Scientist: The target is an ASCH domain-containing protein from the Microgenomates group: MDKQSNVIGFAPNLVPLIKKGTKTLTYRVGDKYGYLKVGDKILFKNSENNKVVGELEITETNWTTFKDLPIDRQGHEIYPSKQAQKDTFKKYYKQDIKDNEPILVLGFKLLTLQKGN

The starting design is an 88-residue minibinder: MLSEAELESRRRAYEKFLKMADAKIRSGELDAALGIAQSLMRMIERHMRENPGDPRAQRLARKYRAKTARALAEIYRKMAEEARRRRR

Folding the sequences together gives this model.
Amino acid sequence: MDKQSNVIGFAPNLVPLIKKGTKTLTYRVGDKYGYLKVGDKILFKNSENNKVVGELEITETNWTTFKDLPIDRQGHEIYPSKQAQKDTFKKYYKQDIKDNEPILVLGFKLLTLQKGN
Amino acid sequence: MLSEAELESRRRAYEKFLKMADAKIRSGELDAALGIAQSLMRMIERHMRENPGDPRAQRLARKYRAKTARALAEIYRKMAEEARRRRR
Repeated sequence: MDKQSNVIGFAPNLVPLIKKGTKTLTYRVGDKYGYLKVGDKILFKNSENNKVVGELEITETNWTTFKDLPIDRQGHEIYPSKQAQKDTFKKYYKQDIKDNEPILVLGFKLLTLQKGN
Repeated sequence: MLSEAELESRRRAYEKFLKMADAKIRSGELDAALGIAQSLMRMIERHMRENPGDPRAQRLARKYRAKTARALAEIYRKMAEEARRRRR
């Protein structure tokens, strides 16, 4: 596997949830992380300061459409509505997100924390 | 019964996933291609299970199941070719 996507970023407010084990899912537009398989390991970082926080093991990879993406799945932060979810994706990806947009669902669990985390 | 708009939305989604998988096949990213194609097959099979008495939904699903099966076959063929080259 090449090294072009060997770290995955999370907003600072999500990092504590990953450490606690309550956040175990992330939804991604685009194919950057499409190479990942169940069992793969990946470092994760605070996307604001780019510091590595720890290492995750991938427990799920699945593609779905934005239309079929749930707003309230256990392991992910809850969206108040489908429109709120759409607005969040639009803000993050700086583009409209259509119902048929491919969404990568990644499940993960914390393996280790970097020293000082 | 799915509406015409719902059928078209599903068709567009299936086409988009096939194009993504095909692009990954062309670039040699076979693990990524496989993940896309397997997910697409699961989507299509769910579509068939959820719409058992809908002939237009069934025809759409069968069409894309066949296309996805061909993509999977190509992916597995290329993976086997890579495995043979590495054993040399």

How does it sit?

Colleague: Two helices lie against a target strand and nearby loops. From the first, F17 and M20 pack on target W63 and P102, while K16 and K24 form salt bridges with target E101 and D31. From the second, I36, S39, R42 and M43 cover target N62 through T65, and the binder's own D31 pairs with target K37. All structures and outcomes here are computed predictions, untested by experiment.

Scientist: Binder R12 only grazes target N100. What does R12→L do?

Colleague: Predicted affinity is higher, making this the best design so far. Leucine also just brushes N100, so the contacts don't explain the gain.

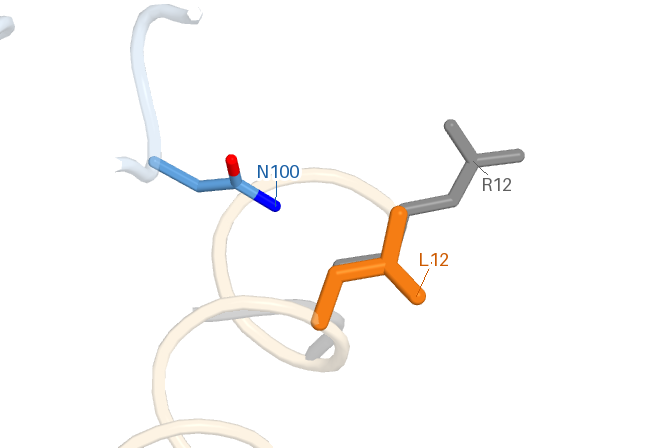
R12→L near target N100, with the old side chain gray, the new one orange and target residues blue. Each close-up shows one of several predicted models, with close polar atoms joined by dashes; the text goes by what most predictions agree on, which may be fewer bonds.

Scientist: What about K16→F? The lysine pairs with target E101 and rests on P102.

Colleague: The predicted effect is strongly negative. Phenylalanine still lies on P102, but the salt bridge goes, and binder F17 loses target T65. An uncharged ring probably cannot replace lysine beside an acidic residue.

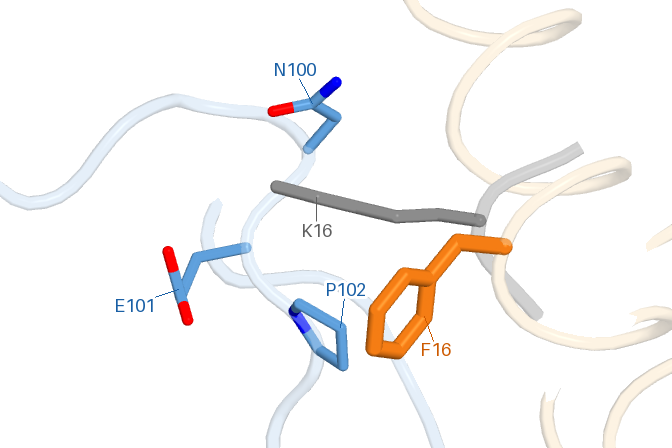
K16→F with target N100, E101 and P102.

Scientist: Binder F17 spreads over target W63, T64, T65 and P102. How does F17→G fare?

Colleague: Predicted affinity is far lower, with no reliable placement on the target. Glycine removes the nonpolar side chain and may also loosen the helix.

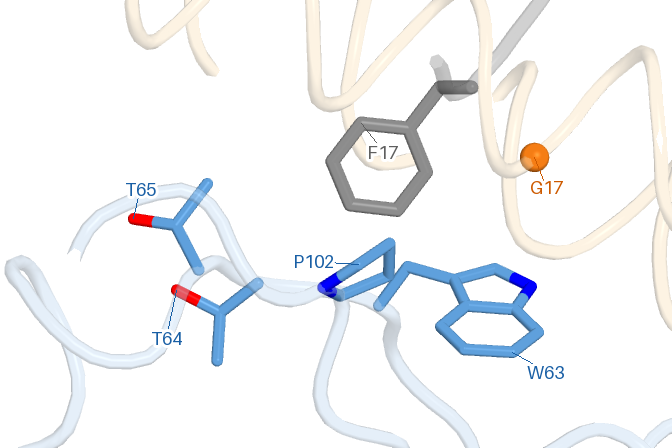
F17→G with target W63, T64, T65 and P102.

Scientist: Take S9→G with S39→I. S9 skims target N100, while S39 hydrogen-bonds to target N62 and the backbone of W63, and packs against W63.

Colleague: Together they have a large negative predicted effect, and the binding arrangement becomes uncertain. Isoleucine is bulkier and lacks serine's hydroxyl, a plausible cause, though the glycine could contribute.

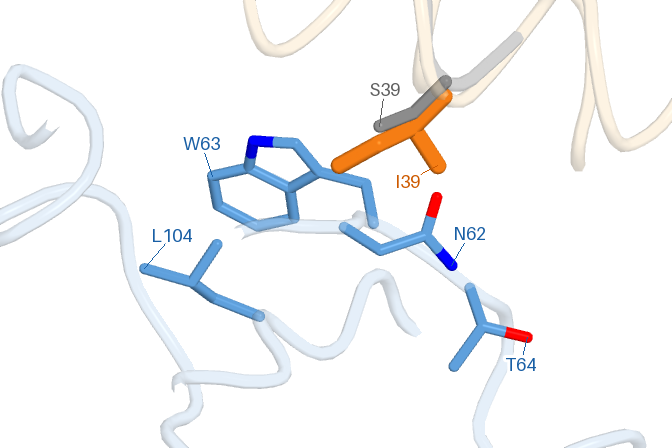
S39→I, laid onto the earlier design's pose, with target N62, W63, T64 and L104.

Scientist: And K16→N with E29→N? K16 has its salt bridge to target E101, and E29, in a binder loop, has no lasting target contact.

Colleague: Predicted affinity is much lower, and no dependable pose emerges. Asparagine is short and neutral, so I suspect the missing salt bridge, but the swaps aren't separated.

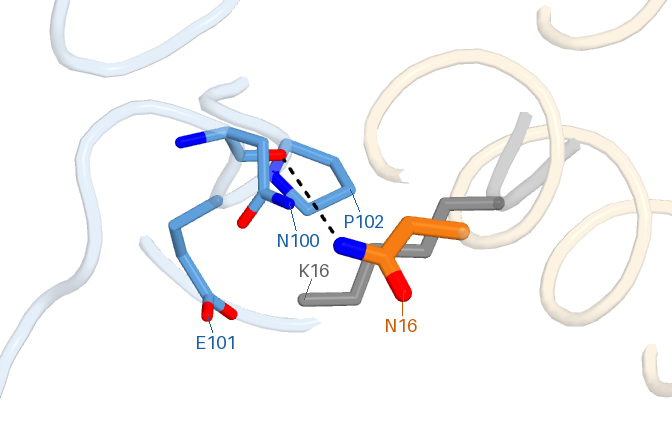
K16→N with target N100, E101 and P102.

Scientist: What happens with S39→M alone, at the serine that bonds to target N62 and W63?

Colleague: The predicted effect is sharply negative, and the binder has no convincing position. This swap is enough by itself. Serine's hydroxyl reaches the strand's backbone, which suggests a close fit that methionine would crowd without replacing the hydrogen bonds.

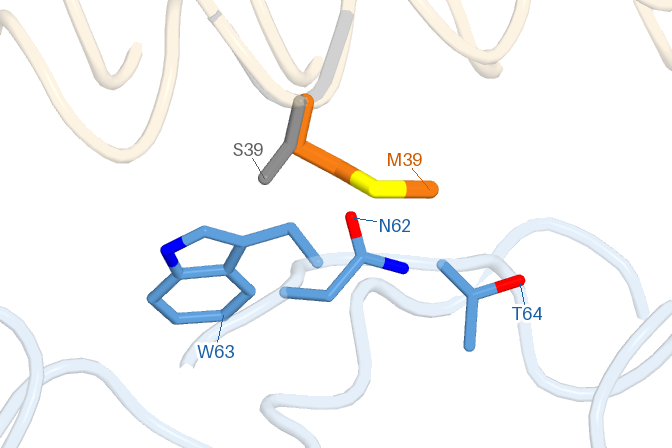
S39→M, laid onto the earlier design's pose, with target N62, W63 and T64.

Scientist: Binder S9 has only that light touch on target N100. What about S9→D?

Colleague: Predicted affinity is much higher, so the best design so far now carries L12 and D9. Aspartate sits at the fringe of target K67, D99 and N100, and binder K16 gains a hydrogen bond to N100. The gain may come from a better seating against that loop, since D9 itself hardly touches it.

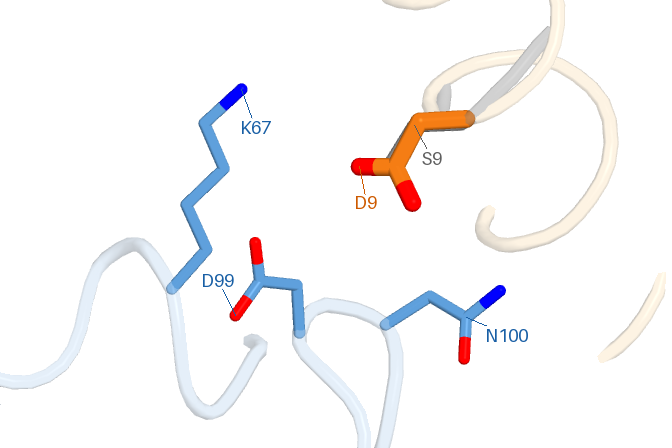
S9→D with target K67, D99 and N100.

Scientist: Consider L12→F with K24→L. L12 brushes target N100, and K24 packs and forms a salt bridge with target D31.

Colleague: That variant has far lower predicted affinity. F12 packs on N100, but binder K16 loses its hydrogen bond there, and L24 touches target D31 without any charge pairing. Either lost polar contact could be responsible.

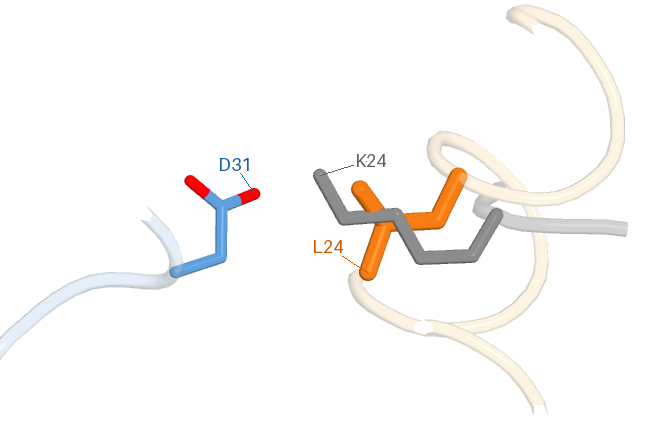
K24→L with target D31.

Scientist: What of F17→N with S39→G? F17 covers target W63 through T65 and P102, and S39 bonds to N62 and W63.

Colleague: The predicted effect is heavily negative, leaving no trustworthy pose. Asparagine probably suits the tryptophan and proline surface poorly, and glycine has no hydroxyl to offer the strand. Their shares are unclear.

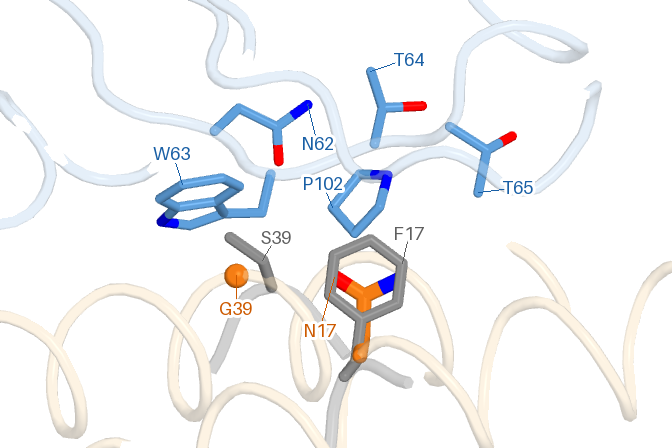
F17→N and S39→G with target N62, W63, T64, T65 and P102.

Scientist: How about S39→V, closer in size to the serine that bonds with target N62 and W63?

Colleague: Predicted affinity is far lower, and the binder shifts. Valine packs on W63 without the hydrogen bonds. Binder F17 loses W63 and T64, K16 loses its bond to N100, and R46 approaches the like-charged target K67. Binder D9 gains a salt bridge to target K98 and M43 reaches N100, without compensating. Serine's hydroxyl seems to help hold the helix in register.

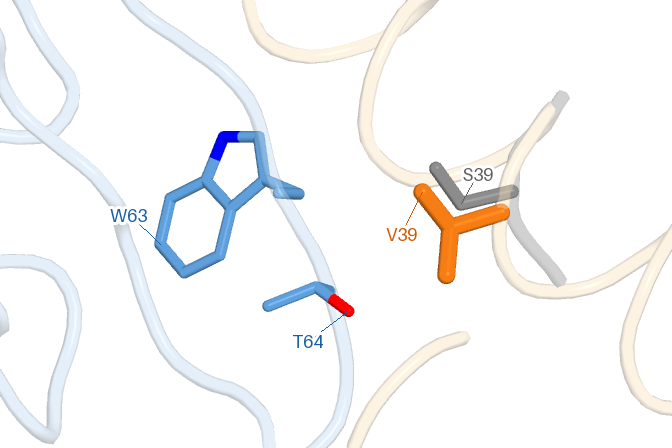
S39→V with target W63 and T64, the old binder laid onto the new pose.

Scientist: Now F17→L with G35→N. F17 lies across target W63, T64, T65 and P102, while G35 hardly meets W63.

Colleague: The predicted effect is positive, and both swaps join the best design so far. Leucine keeps W63 and P102, while N35 packs and hydrogen-bonds with target T61. Binder L12 now packs on target N100 and D9 hydrogen-bonds to it, despite nearing the like-charged D99. Leucine may preserve the essential packing while asparagine extends the polar contacts, but neither can be credited alone.

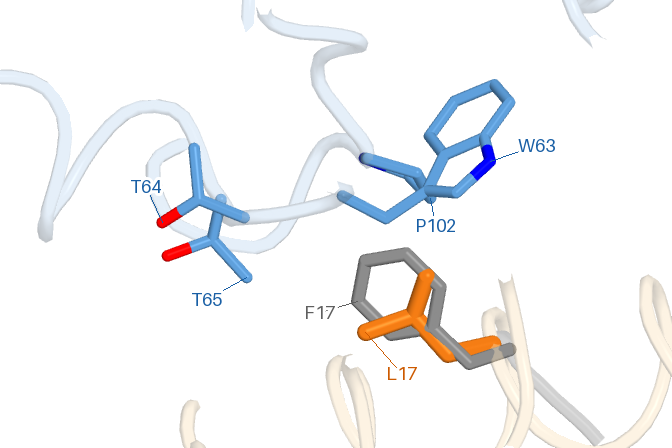
F17→L with target W63, T64, T65 and P102.

Scientist: What about K16→L with A32→Y? K16 engages target N100, E101 and P102, and A32 skims target G34 and Y35.

Colleague: Predicted affinity is lower. Tyrosine packs on target D31, G34, Y35 and W63 and hydrogen-bonds to that D31's backbone. But L16 keeps only P102, and binder D9 loses its bond to N100. The lost polar contacts probably outweigh whatever tyrosine adds.

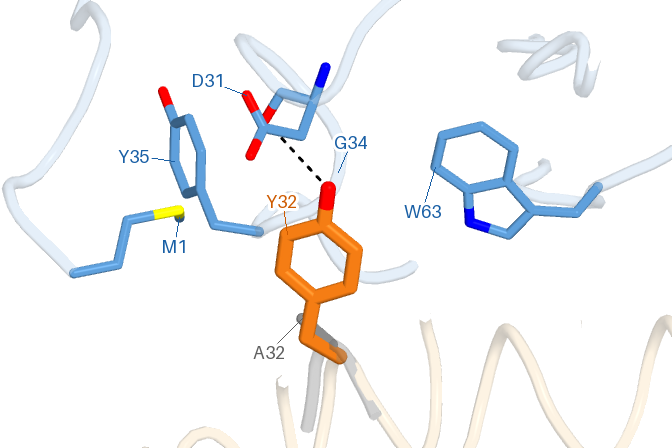
A32→Y with target M1, D31, G34, Y35 and W63.

Scientist: Binder N35 packs and hydrogen-bonds with target T61. What does N35→H do?

Colleague: Its predicted effect is negative. Histidine keeps those contacts, adds a bond to T61's backbone and reaches W63. The contacts don't account for the loss, though the ring may fit less comfortably than an amide.

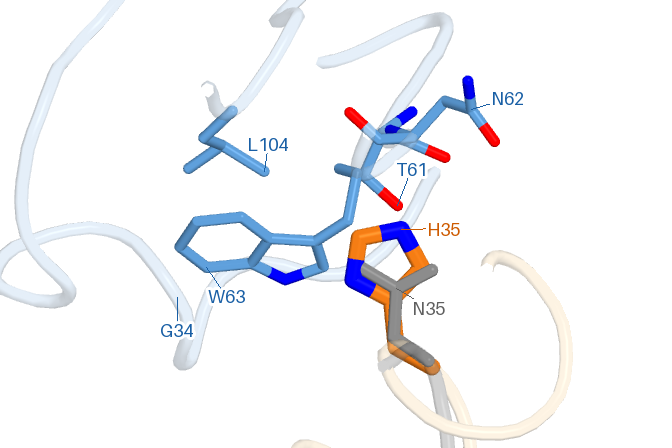
N35→H with target G34, T61, N62, W63 and L104.

Scientist: And E29→P, where the loop glutamate just brushes target M1?

Colleague: Predicted affinity is essentially unchanged, so E29 stays. Proline grazes target Y35 instead, and this peripheral position appears tolerant.

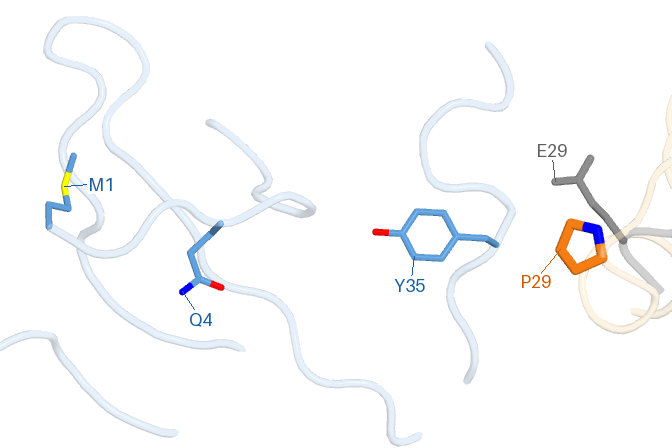
E29→P with target M1, Q4 and Y35.

Scientist: Take N35→I with H47→F. N35 hydrogen-bonds to target T61, and H47 to target D68.

Colleague: The predicted effect is strongly negative. Isoleucine packs on target K37 and T61 without a hydrogen bond, and F47 makes no lasting contact. Binder R46 loses its salt bridge to D68 and M43 loses T65, although R10 now pairs with D68. Removing polar partners at both ends of this stretch is the likely cost.

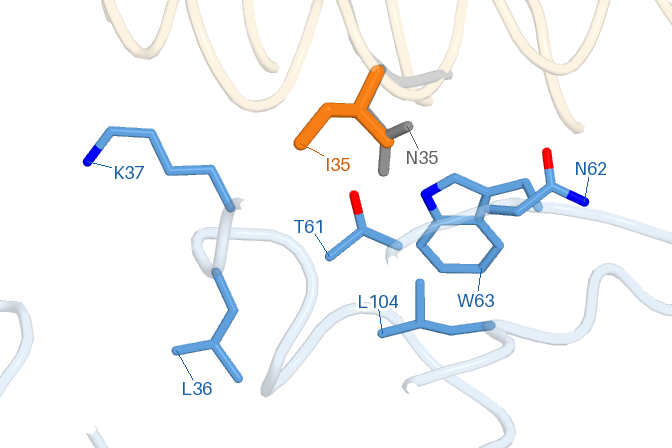
N35→I with target L36, K37, T61, N62, W63 and L104.

Scientist: What about D31→E with N35→F? Binder D31 pairs with target K37, and N35 bonds to T61.

Colleague: Predicted affinity is much lower, with no credible docking. Glutamate keeps the charge but lengthens the reach, while phenylalanine adds bulk and cannot make that hydrogen bond. I suspect the ring, though either could matter.

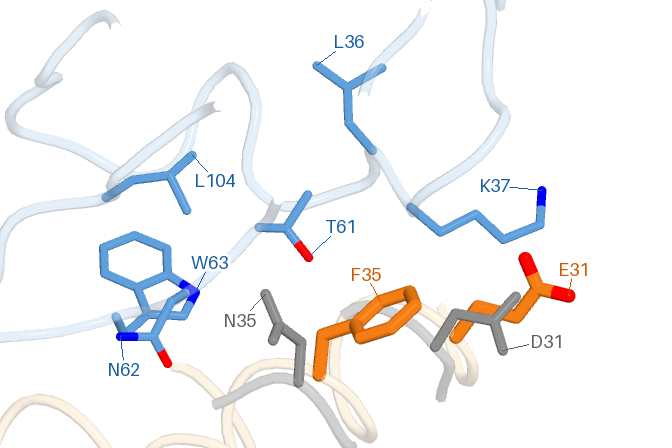
N35→F and D31→E with target L36, K37, T61, N62, W63 and L104.

Scientist: How does K16→G with L17→M fare? K16 contacts target N100, E101 and P102, and L17 packs on W63 and P102.

Colleague: The predicted effect is negative. Methionine retains leucine's partners, but G16 has no stable contact, and binder D9 loses its bond to N100. That points toward the missing lysine without clearing methionine.

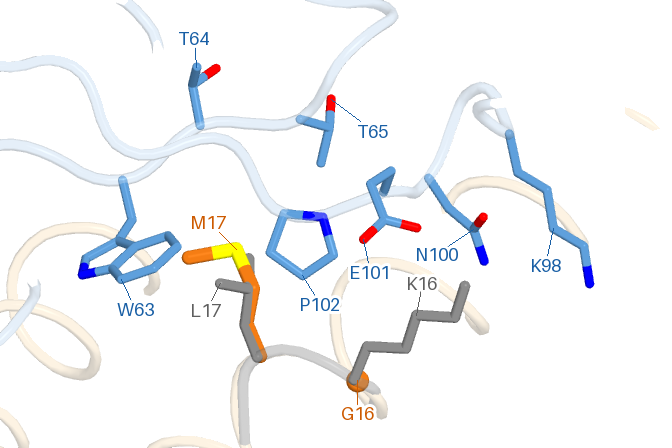
L17→M and K16→G with target W63, T64, T65, K98, N100, E101 and P102.

Scientist: Consider E6→H with M43→Y. E6 has no persistent target contact, and M43 packs on target T64 and T65.

Colleague: Predicted affinity is lower. H6 packs on target K67, and binder D9 on N100. Y43 hydrogen-bonds to T65 and packs on it and D68, but leaves T64. Flexible methionine may fit the threonines better, though the contacts give no clear explanation.

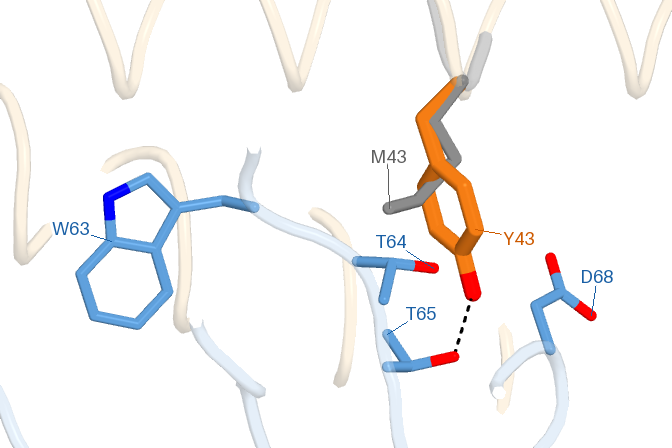
M43→Y with target W63, T64, T65 and D68.

Scientist: And E29→K with R42→A? E29 grazes target M1, and R42 hydrogen-bonds to target N62.

Colleague: The predicted effect is about neutral, so neither is kept. Both new residues lack sustained target contact, while binder D9 packs on N100. The arginine's bond seems dispensable, unless the other swap offsets its loss.

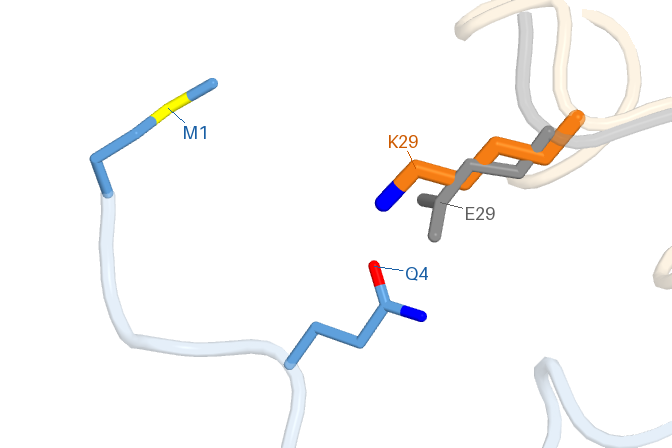
E29→K with target M1 and Q4.

Scientist: Which design is best overall?

Colleague: The one combining S9→D, R12→L, F17→L and G35→N. Its predicted affinity is far higher than the starting design's, and its interface is modelled with confidence: MLSEAELEDRRLAYEKLLKMADAKIRSGELDAALNIAQSLMRMIERHMRENPGDPRAQRLARKYRAKTARALAEIYRKMAEEARRRRR

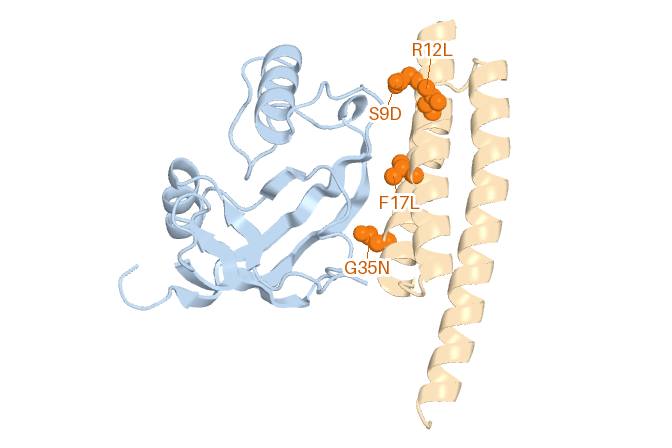
The final complex, with the target pale blue, the binder pale orange and side chains that differ from the start as orange spheres.

Scientist: What does this target want from a binder?

Colleague: The predictions favor a nonpolar center on target W63 and P102, supplied by binder L17 and M20, with I36 also on W63 and M43 on the neighboring threonines. Polar partners surround it: serine at binder 39 for target N62 and the W63 backbone, lysine at 16 for E101 and N100, and asparagine at 35 for T61. Aspartate at 9 and leucine at 12 are favored beside N100.

They also support keeping binder K24, D31, R46 and H47 opposite their charged partners, though the evidence comes from paired swaps. Binder positions 29 and 42 look more forgiving. The predictions argue against glycine at 17, nonpolar replacements for S39 or K16, and larger side chains at 35. On this surface, extra packing tends not to repay a lost salt bridge or well-placed hydrogen bond.